The binder in this study covered a patch of the Clostridiaceae sporulation protein YabP formed mainly by two stretches of strand and their adjoining loops. The surface was a mix of hydrophobic and polar side chains.

Target sequence: MESKKEMNVEEKKSNLTLQNRKKLQVSGVQEVISFNEEEIILSTSLGGLNIKGQNLKMNKLDVNNGELNITGTINSCIYRSNKKPEKKDTILSRLFR

Starting binder, an 89-residue helical minibinder: SIISPEQGQVYVDILRLSYKRMDQYEAELDAMGGGDPELIADIRYKLRRRGRLVDHLERLGNVDAASVQASFDRAMAKVRAKAEALLAQ

In silico complex, binder last:
Amino acid sequence: MESKKEMNVEEKKSNLTLQNRKKLQVSGVQEVISFNEEEIILSTSLGGLNIKGQNLKMNKLDVNNGELNITGTINSCIYRSNKKPEKKDTILSRLFR
Amino acid sequence: SIISPEQGQVYVDILRLSYKRMDQYEAELDAMGGGDPELIADIRYKLRRRGRLVDHLERLGNVDAASVQASFDRAMAKVRAKAEALLAQ
Repeated sequence: MESKKEMNVEEKKSNLTLQNRKKLQVSGVQEVISFNEEEIILSTSLGGLNIKGQNLKMNKLDVNNGELNITGTINSCIYRSNKKPEKKDTILSRLFR
Repeated sequence: SIISPEQGQVYVDILRLSYKRMDQYEAELDAMGGGDPELIADIRYKLRRRGRLVDHLERLGNVDAASVQASFDRAMAKVRAKAEALLAQ
């Protein structure tokens, strides 16, 4: 019946859903790099994502789906550039590990 | 200081996500068949970043970060050893 399984190429997906500037859901989360009440820095399937705000709190992380729920006052959500890492930002981190 | 059980669970899940990502890195290395110095450097950077996250969670308390850190360190050492072996080919 089944003789060969073809490898599926997964589409990279990551979405932001922001409700009332108070509830932010991020999908496609691969890592939580750092966090505090004013800034959450994530790695997503579409790249790094810097979330700035006030009284930020991570309420739930669904590991299986890579979904993160954040509450607080959201000021900005900024994806990092698709460019290769700049020397100062990434190479410095690699050299000083 | 004391964190809520709900917040503690989120921190545990952050570590679990890091473990899942490590398994993906290991699979990517196995699939490559050979070493790429830039990939190796990227893996090492990500390992250090995860170590900093575990240290941060441990300072917040109430998370069994020491046990998770030990498991995390063993898994990262395995990934690093595989990467170095592939690069040497």

At the start, the binder's first helix lay across the target's Val29 to Val32 and Met58 to Val63, while its second helix met Glu31, Ile33 and Phe35. Every structure and binding change described here came from computer prediction rather than laboratory measurement. Each design was made from, and compared with, the best one so far, called the reference.

## Design 1: positions 7 and 17

Changing glutamine 7 to arginine and leucine 17 to glutamate gave a large predicted loss. The binder's Leu17 had rested against the target's Val29, Gln30, Glu31, Leu61 and Val63, whereas Gln7 only grazed the surface. No reliable pose emerged, but a negative charge would plausibly sit poorly among those hydrophobic groups and beside Glu31.

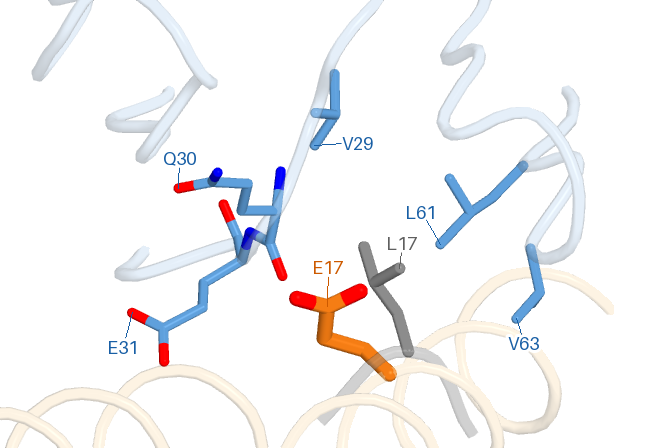
Leucine 17 to glutamate near target Val29, Glu31 and Leu61, with the old side chain gray, the new one orange and the target's residues blue. Here and below, any dashes link polar atoms that lie close in one sampled model; some don't hold up in repeat predictions, and the text doesn't count them.

## Design 2: positions 7, 17 and 41

Glutamine 7 to tryptophan, leucine 17 to tyrosine and alanine 41 to glutamate were predicted to impair binding severely. The binder's placement became uncertain. Its Ala41 had made no lasting contact, so a likelier explanation was that the large rings crowded the first helix against the target.

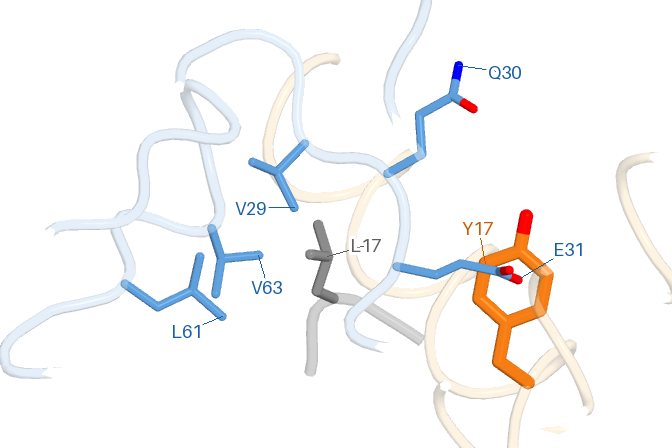
Leucine 17 to tyrosine, overlaid on the reference pose near target Val29, Leu61 and Val63.

## Design 3: positions 23, 25 and 50

With aspartate 23 to glutamine, tyrosine 25 to phenylalanine and arginine 50 to isoleucine, computed binding went up sharply. Position 23 stayed off the target, and position 25 still only brushed its Glu31. The binder's Arg50 had formed a salt bridge with Glu31, which Ile50 merely grazed. The pose shifted, and the binder's Arg21 took up that pairing instead.

The new arrangement may have suited the glutamate better, though no single edit could be credited. This design became the reference.

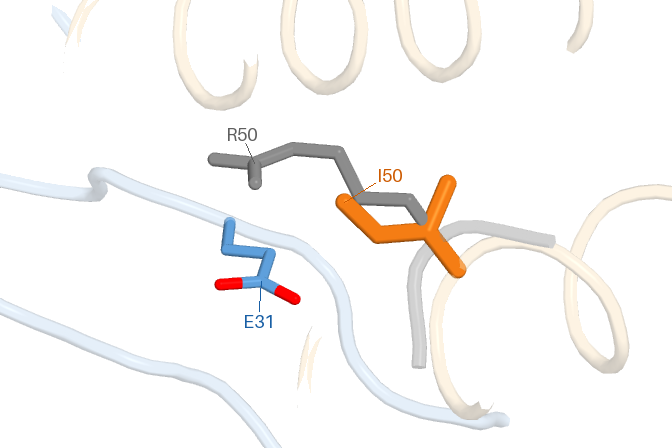
Arginine 50 to isoleucine beside target Glu31.

## Design 4: positions 17, 53 and 60

The predicted effect of leucine 17 to valine, leucine 53 to tyrosine and leucine 60 to alanine was strongly negative. No dependable pose was found. The binder's Leu53 and Leu60 had both leaned on the target's Phe35, so the edits may have disturbed that packing while also shortening the reach of position 17.

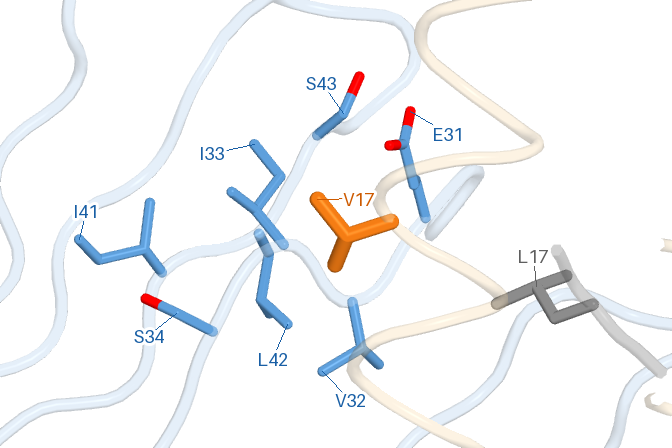
Leucine 17 to valine, overlaid on the reference pose with target Glu31, Val32 and Ile33.

## Design 5: positions 10, 17 and 57

Computed binding fell steeply with valine 10 to methionine, leucine 17 to arginine and leucine 57 to asparagine. All three had been interface residues, with Val10 against the target's Met58, Asn59 and Lys60. The new pose was unresolved, but putting a charge by the target's Leu61 and an amide by its Phe35 could have weakened both hydrophobic patches.

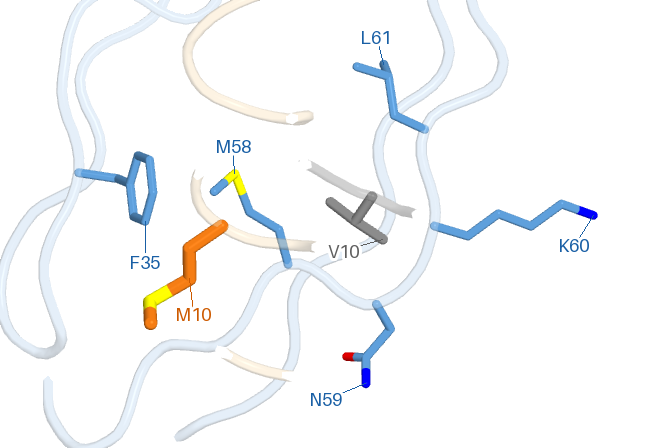
Valine 10 to methionine, overlaid on the reference pose near target Met58, Asn59 and Lys60.

## Design 6: positions 44 and 68

Arginine 44 to lysine and valine 68 to isoleucine brought a large predicted loss. Neither position held a steady target contact before or after, yet the pose moved. The binder's Arg49 lost its salt bridge to Glu31, Val10 left the target's Lys60, and Arg80 reached the target's Phe96. Why such conservative edits did this was unclear.

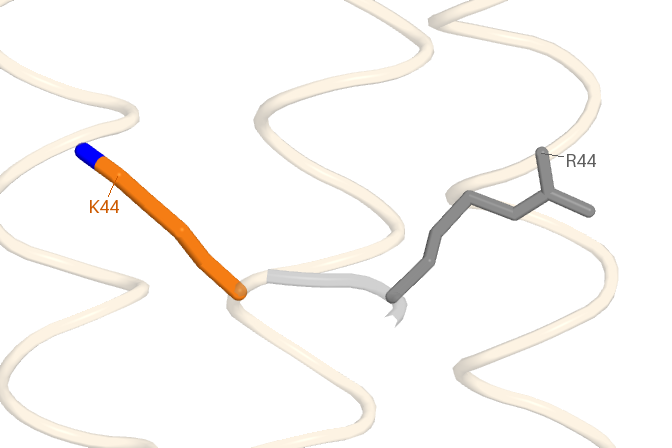
Arginine 44 to lysine, with no target residue close enough to show.

## Design 7: positions 49 and 56

Arginine 49 to glutamate and histidine 56 to leucine were predicted to impair binding greatly. The binder's Arg49 had paired with the target's Glu31 and touched Ile33, while His56 had packed against Phe35 and hydrogen-bonded to its backbone. Neither replacement kept a steady contact, and in the shifted pose the binder's Leu53, Leu57 and Leu60 also left Phe35. Repulsion between the two glutamates may have helped dislodge the second helix.

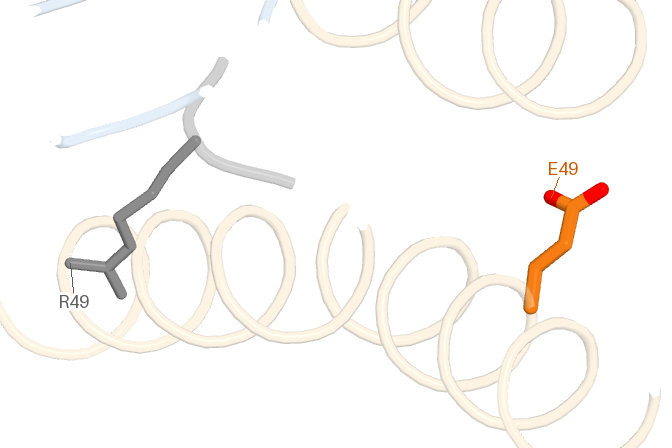
Arginine 49 to glutamate, with no target residue within drawing range.

## Design 8: positions 13, 17 and 50

A large predicted loss followed aspartate 13 to phenylalanine, leucine 17 to methionine and isoleucine 50 to lysine. The binder's Asp13 and Leu17 had shared the target's Leu61, and Ile50 had just reached Glu31. Without a trustworthy pose the cause stayed open, though a ring and a longer chain may have crowded Leu61.

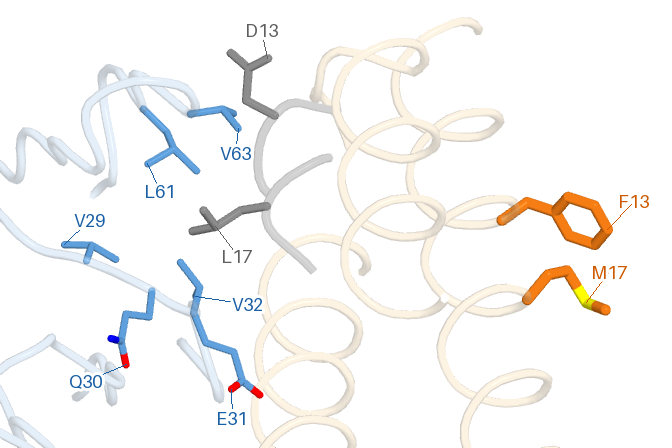
Leucine 17 to methionine and aspartate 13 to phenylalanine, overlaid on the reference pose near target Leu61 and Val63.

## Design 9: positions 17 and 49

For leucine 17 to tyrosine with arginine 49 to lysine, the predicted effect was heavily negative. The binder could not be placed with confidence. Both original residues had touched the target's Glu31. Lysine kept the charge but offered fewer hydrogen-bonding options than arginine, and tyrosine may have been too bulky.

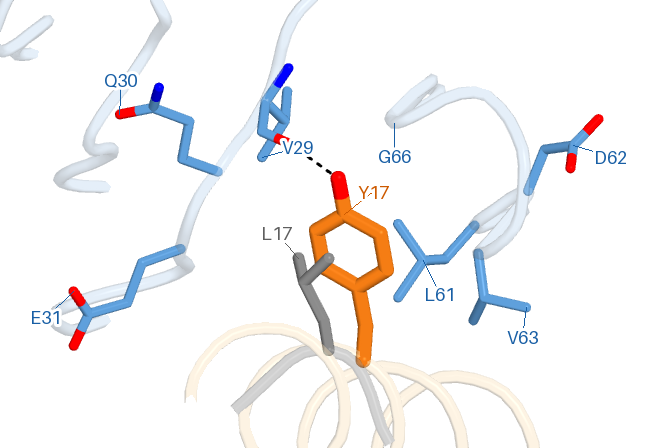
Leucine 17 to tyrosine among target Val29, Glu31, Leu61 and Val63.

## Design 10: positions 44, 56 and 84

Arginine 44 to lysine, histidine 56 to phenylalanine and glutamate 84 to aspartate sent computed binding far down. Positions 44 and 84 stayed clear of the target, while Phe56 lost the histidine's hold on the target's Phe35. The binder shifted, and both Arg21 and Arg49 gave up their salt bridges to Glu31. The lysine edit had also appeared in design 6, making it a suspect, though it was never tested alone.

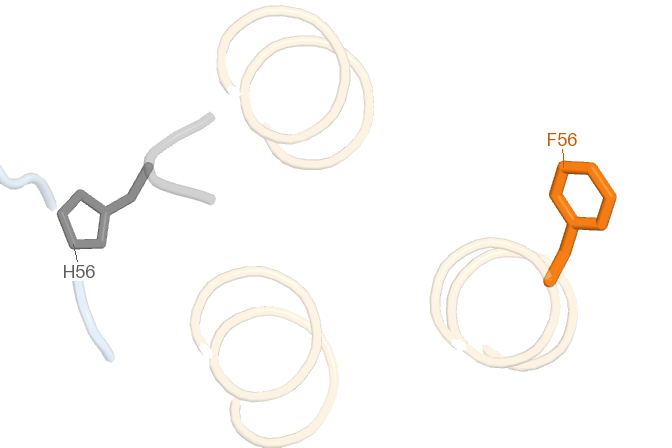
Histidine 56 to phenylalanine, with no target residue near enough to draw.

## Design 11: positions 51 and 68

Glycine 51 to leucine and valine 68 to isoleucine produced a clear predicted gain. Neither position had a lasting target contact in either version, so contacts did not explain it. Glycine is a poor helix former, and replacing it may have steadied the second helix. Both edits entered the reference.

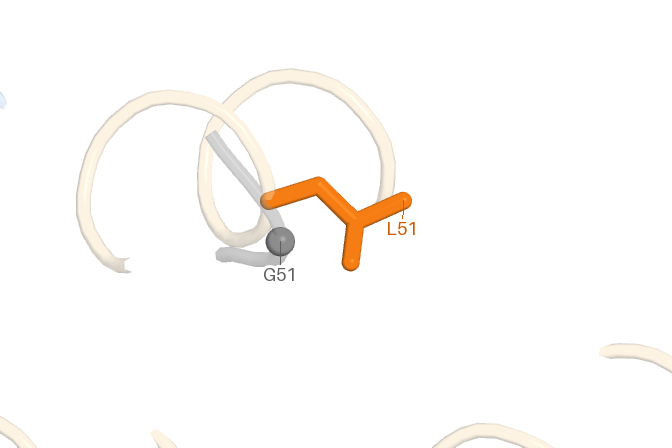
Glycine 51 to leucine, with no target residue in range.

## Design 12: positions 17 and 21

Leucine 17 to phenylalanine and arginine 21 to lysine were predicted to impair binding substantially. No convincing pose remained. The binder's Leu17 had nestled between the target's Val29 and Leu61, and Arg21 had bridged to Glu31. A rigid ring and a shorter basic side chain may each have fitted less well.

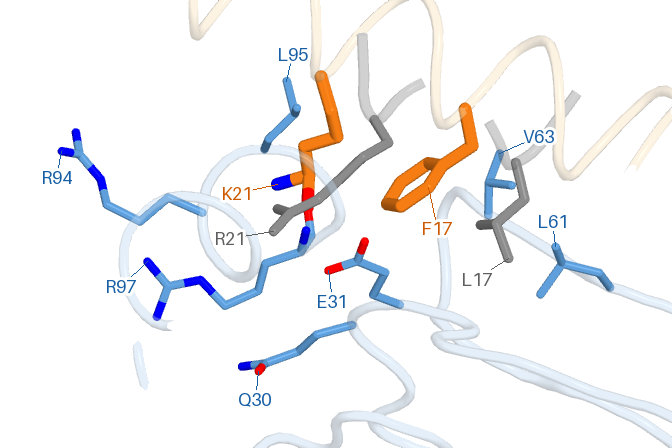
Leucine 17 to phenylalanine and arginine 21 to lysine near target Gln30, Glu31 and Leu61.

## Design 13: positions 65 and 67

Computed binding went up with alanine 65 to aspartate and serine 67 to glutamate. Both lay off the interface, around the start of the third helix, where acidic residues can be stabilizing. Elsewhere, the binder's Arg21 traded its Glu31 salt bridge for a hydrogen bond and packing with Gln30, and Ile50 settled against Glu31. The benefit was probably indirect, and this design became the reference.

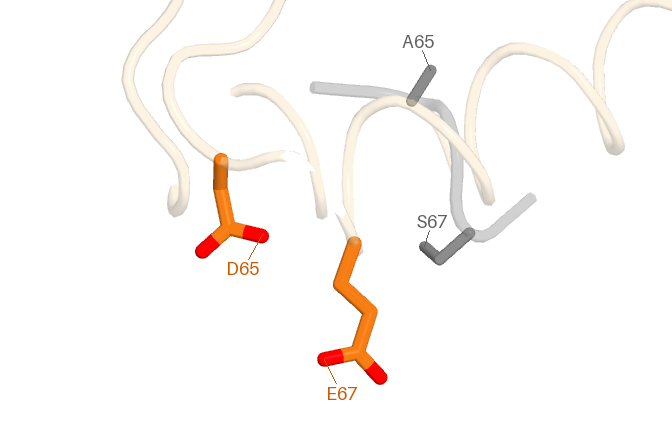
Alanine 65 to aspartate and serine 67 to glutamate, with no target residue close enough to draw.

## Design 14: positions 20, 46 and 53

The combination of lysine 20 to arginine, lysine 46 to tyrosine and leucine 53 to tyrosine gave a large predicted loss. Position 20 lost its faint touch on the target's Val63 and Asn64. The binder's Tyr46 gained a hydrogen bond to Glu31 and reached Phe96, and Tyr53 still met Phe35.

However, the pose shifted, and the first helix lost contacts with the target's Lys57, Asn59 and Leu61. The new contacts apparently did not make up for that displacement.

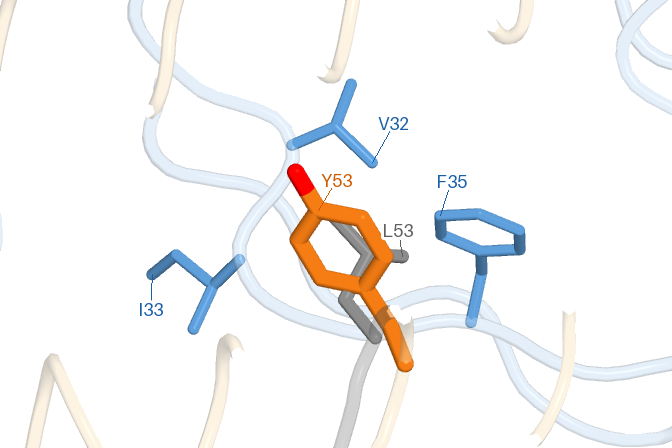
Leucine 53 to tyrosine beside target Val32, Ile33 and Phe35.

## Design 15: positions 14 and 17

With isoleucine 14 to arginine and leucine 17 to methionine, the predicted effect was sharply negative. The binder had no well-defined pose. Its Ile14 had sat among the target's Val32, Met58 and Leu61, where burying a charge would likely be costly, and the methionine may have compounded this.

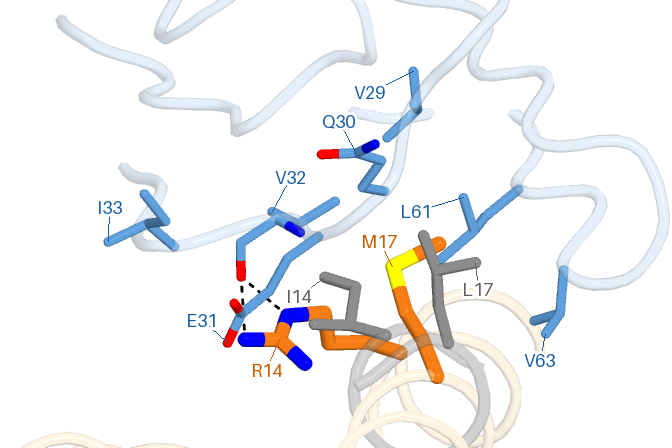
Isoleucine 14 to arginine and leucine 17 to methionine near target Val29, Val32 and Leu61.

## Design 16: positions 2, 45 and 53

Isoleucine 2 to threonine, tyrosine 45 to phenylalanine and leucine 53 to methionine left computed binding essentially unchanged. Position 2 remained off the target, and position 45 lost a glancing contact with its Pro85. The flexible Met53 kept Phe35 and extended along the target's Val32, Ile33 and Ser34, but this wider reach brought no net benefit. The reference stood.

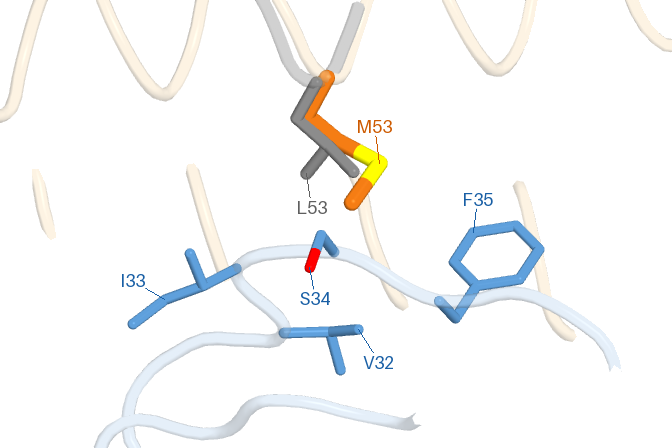
Leucine 53 to methionine along target Val32, Ile33, Ser34 and Phe35.

## Design 17: positions 40 and 56

The predicted effect of isoleucine 40 to lysine and histidine 56 to phenylalanine was neutral. Position 40 stayed away from the target. The binder's Phe56 packed against Phe35 without the backbone hydrogen bond, while Leu53 left that ring and Arg21 returned to Glu31. Phenylalanine could thus be accommodated here, suggesting it was not solely behind the loss in design 10. The edits were not kept.

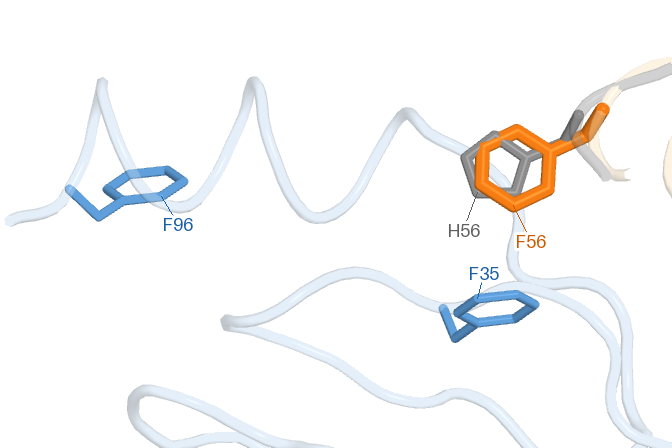
Histidine 56 to phenylalanine near target Phe35 and Phe96.

## What the target wants

The best binder overall was design 13, which also carried the edits of designs 3 and 11. It had a confidently modelled interface and a large predicted gain over the start.

Final sequence: SIISPEQGQVYVDILRLSYKRMQQFEAELDAMGGGDPELIADIRYKLRRILRLVDHLERLGNVDDAEIQASFDRAMAKVRAKAEALLAQ

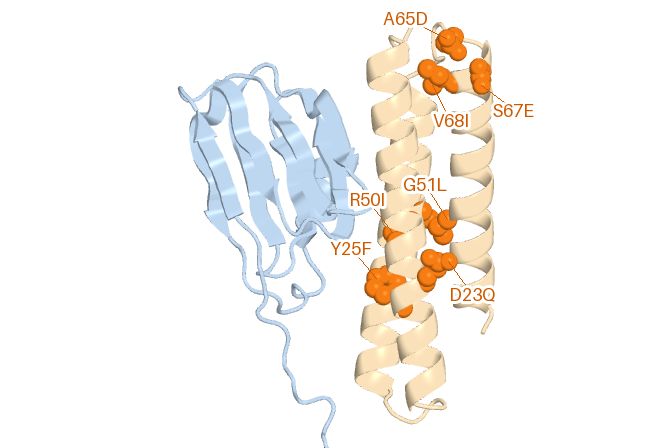
The final complex, with the target pale blue, the binder pale orange and side chains that differ from the start as orange spheres.

On the first helix, the predictions favored aliphatic side chains at Val10, Ile14 and Leu17, covering the target's Val29, Val32, Met58 and Leu61. Leucine looked especially worth keeping at 17: every design replacing it lost a reliable pose, although all carried other edits too. Around this core, the binder's Gln7 hydrogen-bonded to the backbone of Met58, and Asp13 and Arg16 lay against Val63.

The target's Phe35 was surrounded by the binder's Tyr11, Leu53, His56, Leu57 and Leu60. The predictions favored mostly hydrophobic packing there, tolerating methionine at 53 and, in one setting, phenylalanine at 56. Near the target's Gln30 and Glu31, they favored arginines at binder positions 21 and 49, with isoleucine at 50.

The predictions argued against charges in the hydrophobic patches, rings at 17, tyrosine at 53 and an acid at 49. They also rewarded edits away from the interface that plausibly supported the helices, while extra contacts alone did not guarantee a predicted gain.